A helical surface crowded with glutamates, arginines and glutamines poses a chemical problem: these side chains are well solvated, and a binder that covers them must make up for the water they lose. Here that surface belonged to an HTH cro/C1-type domain-containing protein from Gammaproteobacteria, and the binder was an antibody Fv.

Target: MTICNNCLSKSIEVLSAQETVKYKGKEIPFLIEYSLCSDCAHEFVSSEQVSNNDTRLRDYKKSIDGLLTSEEIRQARRQLKLTQEQASLVFGGGKNAFSKYERDEVSQSKAMDKLIRTCLHHPGAFKDLLQDAGISERT

Starting design: VH: EVQLVESGGGLVQPGGSLRLSCAASGFSVFKSAIHWVRQAPGKGLEWVGWIYRSIGATDYADSVKGRFTISADTSKNTAYLQMNSLRAEDTAVYYCARSYNALDYWGQGTLVTVSS VL: DIQMTQSPSSLSASVGDRVTITCRASQDIYNELAWYQQKPGKAPKLLIYSASKLASGVPSRFSGSGSGTDFTLTISSLQPEDFATYYCQQDQIIPFTFGQGTKVEIK

Structure prediction before any mutation:
């Protein structure tokens, strides 16, 4: 439960505001989530809100960088019939890599991004990677 | 506000063809996964297939693979379900739905009846 | 394909009752499960995603739990408007299969 850090009130309203973030010379229109104390009108961003705002902002940065967004990675993996763990085995990046990409905790490398896209569009390449990883195609 | 509206359902003979439309508003069909889900009268939900244009993904349930084709026209913000070689068991209400996390917005459905 | 089995197929309950519906996946789907409510003549409505996350606008009396193969939808205090059929769906990998549904009848 969030408490106002100015007056200790529990009367907290969660709000959104339109902000503009600059990234690599482009302006990102971004809805930032923040808190308002109804009792003293103090505005603040909780630590959870900071994390969630950063996560949402990462997809805009991914788009500017030409990378698949978190949802696009999730859907690509599901199209390829891979669990998150299997995707990490097939594409590399460590056991939790795809969990992190899909939660926007980290951005995938450009090489990883190109590999995922290649497998989506070239079934033969994907089948080779499945065989290298020892994973059978699912029915 | 996000909306999906299906159209194009009707009565068709076995072996016939029909094209359903899913007109979307409030979001981009290019940047979102669009699913088709059907429900035979008195029966449960059955996933038919999906399209996600921005990643180039399209796939189908085995029951319709080779007969149905999903496409999208981004200039009209509309997805389509082309149904060929229709069978009696294809009789159902057909829904289109957007996926973000899960199927968060659904159309109202359009009825397809395949009968002699 | 991943089969989803719901239990029970139907149930009757009184207003105010706690109602529990279960869904079992034929293989480990982690938390990639959604719950939908469908009222007669209407499109399904998303209730729960990622096994336990409440969809926007859904009353807090609905909750989801589970991981792996066994999942539960709970209605803590059944209301008259909760008369509907409930479906689970695995959304881990295509094809995104649904359970057969659970019809909840009031009284």
């Amino acid at each position: 439960m969030t408490i106002c850090n100015n007056c200790l009130s529990k009367s907290i309203e969660v709000l959104s505001a339109q902000e503009t973030v600059k990234y690599k010379g482009k302006e990102i229109p971004f809805l930032i989530e923040y808190s308002l104390c109804s009792d003293c009108a103090h505005e603040f961003v909780s630590s959870e809100q900071v994390s969630n705002n950063d996560t949402r902002l990462r997809d805009y940065k991914k788009s500017i960088d030409g990378l698949l967004t978190s949802e696009e990675i999730r859907q690509a993996r599901r199209q390829l019939k891979l669990t998150q763990e299997q995707a990490s085995l097939v594409f590399g990046g460590g056991k939790n890599a795809f969990s992190k990409y899909e939660r926007d905790e980290v951005s995938q490398s450009k090489a990883m991004d190109k590999l995922i896209r290649t497998c989506l569009h070239h079934p033969g390449a994907f089948k080779d990677l499945l065989q290298d990883a020892g994973i059978s195609e699912r029915t | 506000e996000v909306q999906l509206v299906e159209s194009g359902g009707g009565l068709v003979q076995p072996g016939g063809s029909l094209r359903l439309s899913c007109a979307a508003s409030g979001f981009s069909v290019f940047k979102s996964a669009i699913h088709w889900v059907r429900q035979a009268p008195g029966k449960g939900l059955e996933w038919v297939g999906w399209i996600y244009r921005s990643i180039g993904a399209t796939d189908y349930a085995d029951s319709v693979k080779g007969r149905f084709t999903i496409s999208a026209d981004t200039s009209k913000n509309t997805a389509y379900l082309q149904m060929n070689s229709l069978r009696a068991e294809d009789t159902a209400v057909y829904y289109c739905a957007r996926s973000y996390n899960a199927l968060d917005y659904w159309g109202q459905g359009t009825l397809v009846t395949v009968s002699s | 394909d991943i089969q989803m089995t719901q239990s029970p197929s139907s149930l009757s309950a009184s207003v105010g009752d706690r109602v529990t519906i279960t869904c079992r996946a034929s293989q480990d789907i982690y938390n990639e499960l959604a719950w939908y409510q469908q009222k007669p003549g209407k499109a399904p409505k998303l209730l729960i995603y990622s096994a336990s996350k409440l969809a926007s606008g859904v009353p807090s009396r609905f909750s989801g739990s589970g991981s792996g193969t066994d999942f539960t939808l709970t209605i803590s205090s059944l209301q008259p408007e909760d008369f509907a059929t409930y479906y689970c769906q695995q959304d881990q990998i295509i094809p995104f299969t649904f359970g057969q549904g659970t019809k909840v009848e009031i009284k």

All structures and changes in binding were predicted, not measured. Numbering is sequential along each chain.

At the start, CDR-H2 lay against target Glu72, Gln75, Ala76 and Gln79, while CDR-H3 met target Glu71, Arg74 and Gln75. The light chain covered target Arg77, Arg78 and Lys81.

## Heavy-chain A57H

The A57H variant was predicted to bind more weakly than the starting design, which remained the running best. In CDR-H2, Ala57 had rested against target Gln79. With histidine, no reliable pose emerged, so contacts could not explain the loss.

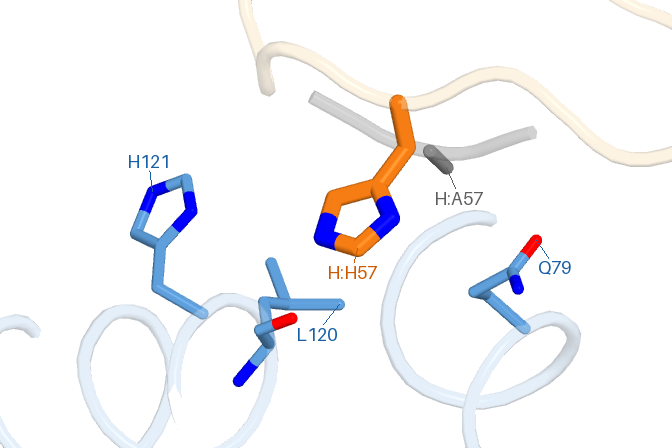
Heavy-chain A57H, with the old side chain in gray, the new one in orange, and target Gln79, Leu120 and His121 in blue. Throughout, dashed lines are the polar contacts of just the one model drawn; the text counts only contacts that most of the models share.

## Heavy-chain I55L

I55L brought a predicted gain in binding and was carried forward. Like isoleucine, this CDR-H2 leucine touched target Glu72 and Gln75 and made a backbone hydrogen bond to target His121. Contact with target Ala76 disappeared, as did the bond from heavy-chain Ser54 to target Glu72, so the contacts left the gain unexplained.

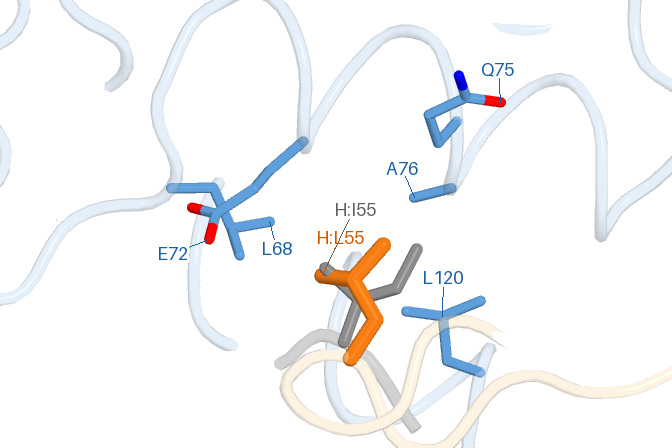
Heavy-chain I55L with target Leu68, Glu72, Gln75, Ala76 and Leu120.

## Light-chain Y30Q + D91A

Y30Q + D91A helped modelled binding, and both mutations joined the running best. In CDR-L1, Gln30 only grazed the target, as tyrosine had. In CDR-L3, Ala91 kept a backbone hydrogen bond to target Arg78 but gave up aspartate's packing and salt bridge there. Heavy-chain Ser54 and Leu55 recovered contact with target Glu72 and Ala76, respectively. Neither mutation could be credited alone.

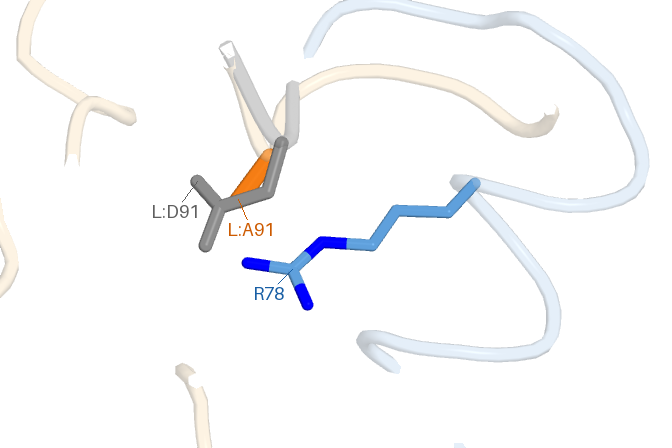
Light-chain D91A with target Arg78.

## Heavy-chain N101Q

The N101Q variant was expected to associate less readily than the running best. In CDR-H3, Asn101 had leaned on target Arg74 and hydrogen-bonded through its side chain to target Arg78. Glutamine kept only the backbone bonds, suggesting that its extra methylene carried the amide out of position.

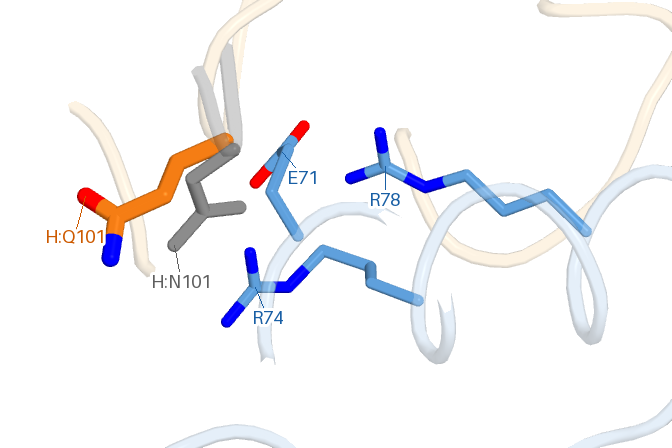
Heavy-chain N101Q with target Glu71, Arg74 and Arg78.

## Heavy-chain G56D

G56D gave a binder computed to be about as tight as the running best, and was not kept. Both residues merely brushed target His121 from CDR-H2, so the added carboxylate apparently had little to act on.

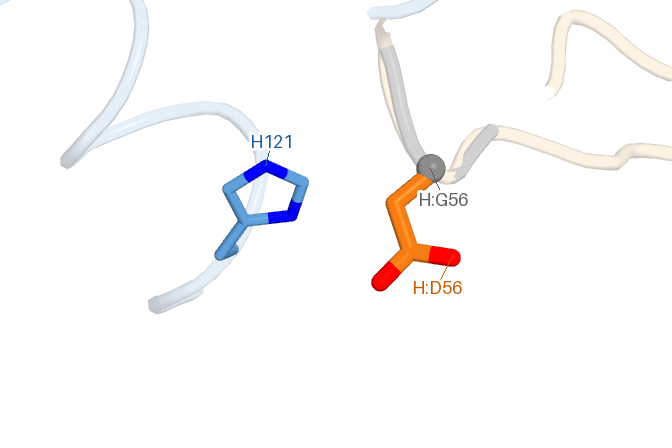
Heavy-chain G56D with target His121.

## Heavy-chain S99N

Predicted binding of the S99N variant was far weaker than that of the running best. This CDR-H3 asparagine preserved serine's hydrogen bond to target Gln75 and added one to target Arg78. However, heavy-chain Asn101 lost its side-chain contacts with target Arg74 and Arg78. The larger residue may have disturbed its neighbor.

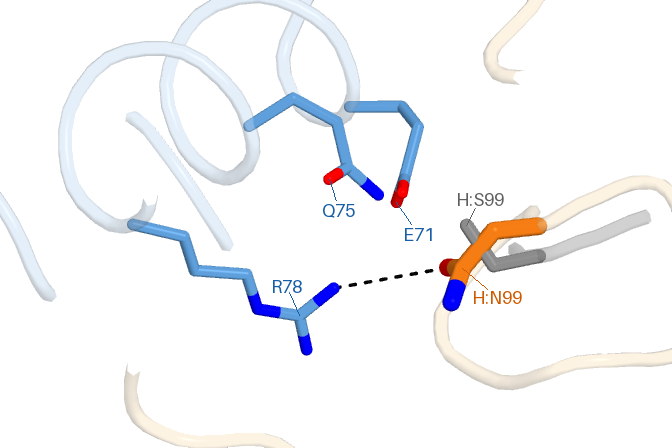
Heavy-chain S99N with target Glu71, Gln75 and Arg78.

## Heavy-chain L55P + light-chain E32L

L55P + E32L produced a loss in modelled binding. Heavy-chain Pro55 retained none of leucine's steady contacts, while light-chain Leu32 traded glutamate's salt bridges with target Arg77 and Arg78 for packing against target Gln84. The pose also shifted, and either mutation could have been responsible.

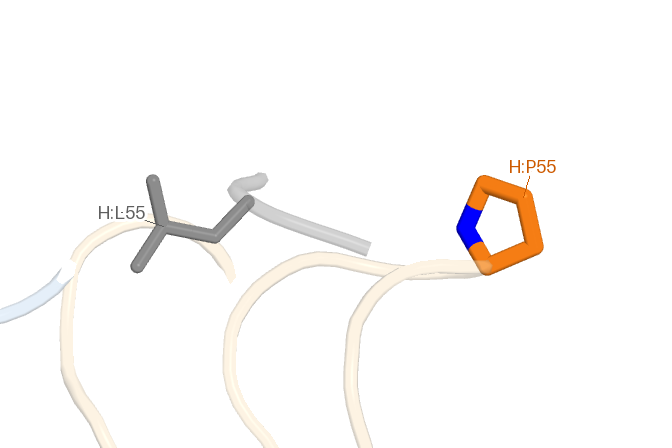
Heavy-chain L55P, with the old binder laid onto the new pose and no target residue near enough to draw.

## Heavy-chain Y52W + Y100F

Y52W + Y100F hindered predicted binding. In CDR-H2, Trp52 still touched target Glu72 and Gln75 and also reached Glu71, against which heavy-chain Phe100 lay as tyrosine had. Light-chain Glu32 lost its salt bridge to target Arg78, and light-chain Gln92 its hydrogen bond to target Arg138. Those indirect losses may have outweighed the added packing.

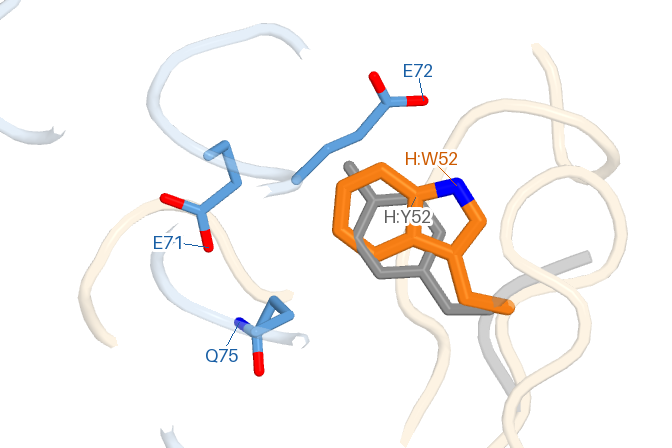
Heavy-chain Y52W with target Glu71, Glu72 and Gln75.

## Heavy-chain S99D

The S99D variant was predicted to associate far less readily than the running best. Aspartate kept the bond to target Gln75 and formed a salt bridge with target Arg78, but CDR-H2 lost contacts with target Glu72 and Ala76. Since neutral asparagine had also fared badly, size seemed a likelier cause than charge.

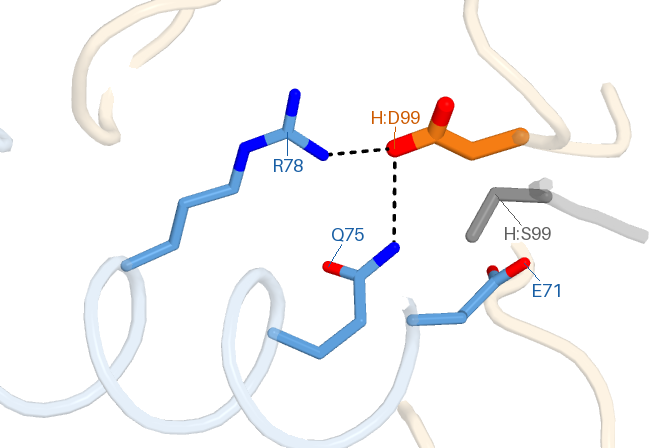
Heavy-chain S99D with target Glu71, Gln75 and Arg78.

## Light-chain I93L

I93L yielded a binder computed to be far looser than the running best. This CDR-L3 leucine retained contact with target Lys81 and Arg138 and added Leu82, yet CDR-H2 again lost contacts with target Glu72 and Ala76. Isoleucine's branching near the backbone may have helped seat the antibody, although the local contacts did not explain so large a drop.

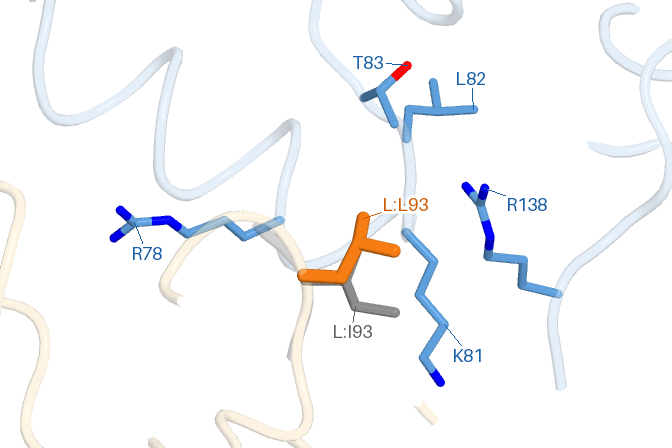
Light-chain I93L with target Arg78, Lys81, Leu82, Thr83 and Arg138.

## Heavy-chain D59Y + light-chain I93L

With D59Y + I93L, modelled binding was far weaker than that of the running best. In CDR-H2, Asp59 had hardly reached target Gln79, whereas tyrosine lay against target Lys81 and hydrogen-bonded to it. Light-chain Leu93 again added target Leu82. Because I93L alone had caused a large loss, tyrosine's own effect remained unknown.

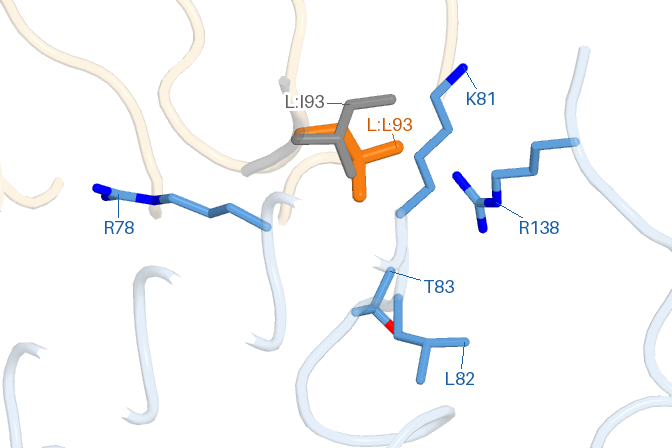
Light-chain I93L with target Arg78, Lys81, Leu82, Thr83 and Arg138.

## Heavy-chain A57W + light-chain I94T

A57W + I94T led to a large predicted loss, with no dependable pose. Heavy-chain Ala57 had only skimmed target Gln79. In CDR-L3, Ile94 had nestled against target Arg78 and Gln79, with backbone hydrogen bonds to target Arg78 and Lys81. Added bulk at one site or added polarity at the other could have been to blame.

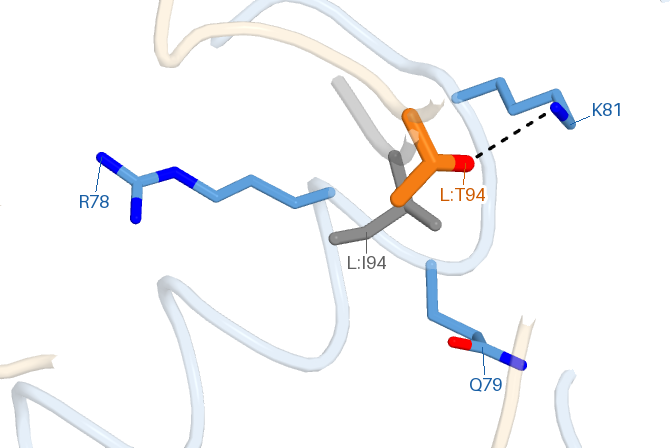
Light-chain I94T with target Arg78, Gln79 and Lys81.

## Heavy-chain A33G

A33G helped computed binding and entered the running best. In CDR-H1, Ala33 had scarcely touched target Gln75, and glycine made no lasting contact. Heavy-chain Leu55 now reached target Leu68, while target Gln75 exchanged its bond with heavy-chain Ser99 for a backbone hydrogen bond with heavy-chain Asn101. Removing a methyl group may have let the surrounding loops settle closer.

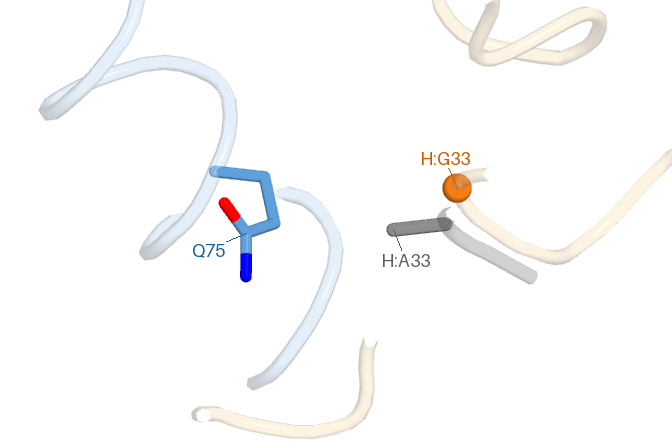
Heavy-chain A33G with target Gln75.

## Heavy-chain D59V + light-chain I94D

The D59V + I94D variant was expected to associate far less readily than the running best, and its pose was uncertain. Heavy-chain Asp59 had been peripheral, whereas light-chain Ile94 had lain against target Arg78 and Gln79. Replacing that hydrophobic side chain with a charge was a plausible cause, though it was not tested alone.

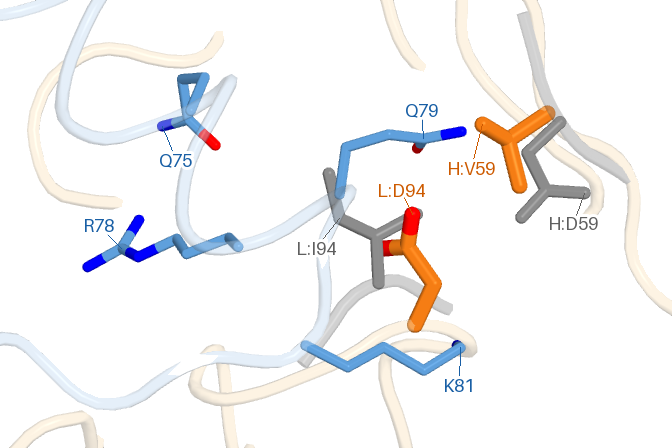
Light-chain I94D + heavy-chain D59V, laid onto the earlier design's pose, with target Gln75, Arg78, Gln79 and Lys81.

## Light-chain A91D

A91D gave a binder predicted to be about as tight as the running best, so alanine stayed. Restoring aspartate restored the packing and salt bridge with target Arg78, perhaps just repaying the cost of desolvating the charges. This hinted, without proof, that Y30Q had driven the earlier paired gain.

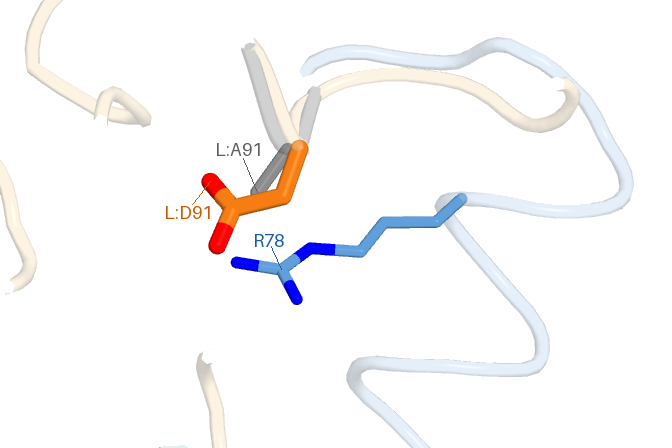
Light-chain A91D with target Arg78.

## Heavy-chain Y100K

Modelled binding of the Y100K variant was weaker than that of the running best. In CDR-H3, Tyr100 had rested on target Glu71. Lysine made backbone hydrogen bonds to target Gln75 and Arg78 but no salt bridge to that glutamate, which also lost its bond to heavy-chain Asn101. A ring apparently served better than an opposite charge.

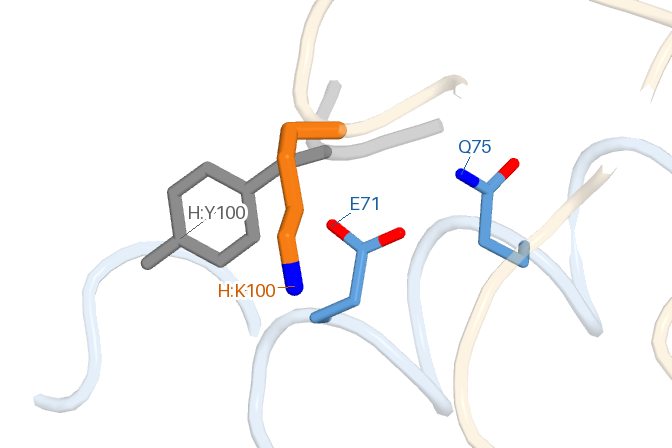
Heavy-chain Y100K with target Glu71 and Gln75.

## The resulting design

The overall best combined heavy-chain A33G + I55L with light-chain Y30Q + D91A. It was predicted to bind far better than the start, through a confidently modelled interface.

Final design: VH: EVQLVESGGGLVQPGGSLRLSCAASGFSVFKSGIHWVRQAPGKGLEWVGWIYRSLGATDYADSVKGRFTISADTSKNTAYLQMNSLRAEDTAVYYCARSYNALDYWGQGTLVTVSS VL: DIQMTQSPSSLSASVGDRVTITCRASQDIQNELAWYQQKPGKAPKLLIYSASKLASGVPSRFSGSGSGTDFTLTISSLQPEDFATYYCQQAQIIPFTFGQGTKVEIK

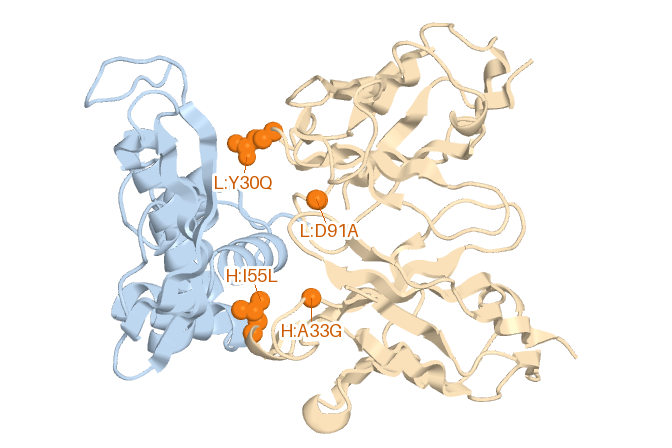
The whole final complex, with the target in pale blue, the binder in pale orange and side chains that differ from the start as orange spheres.

## What this target wants

The predictions favored a close fit around the target helix from Glu71 to Gln79. Target Arg78 was the hub, held by heavy-chain Asn101, acidic light-chain Glu32, and hydrophobic light-chain Ile94 and Phe96. Heavy-chain Trp50, Tyr52 and Tyr100 laid aromatic rings against the target's glutamines and glutamates.

Single mutations gave the firmest guidance. On the heavy chain, the predictions favored glycine at 33, leucine at 55, small residues at 57 and 99, tyrosine over lysine at 100, and the shorter amide at 101. On the light chain, they favored isoleucine over leucine at 93 and accepted alanine or aspartate at 91. Proline at heavy-chain 55, leucine at light-chain 32 and polar residues at light-chain 94 also looked worth avoiding, though only on the evidence of paired mutations. Above all, the predictions disfavored adding a hydrogen bond or salt bridge at the expense of the surrounding fit.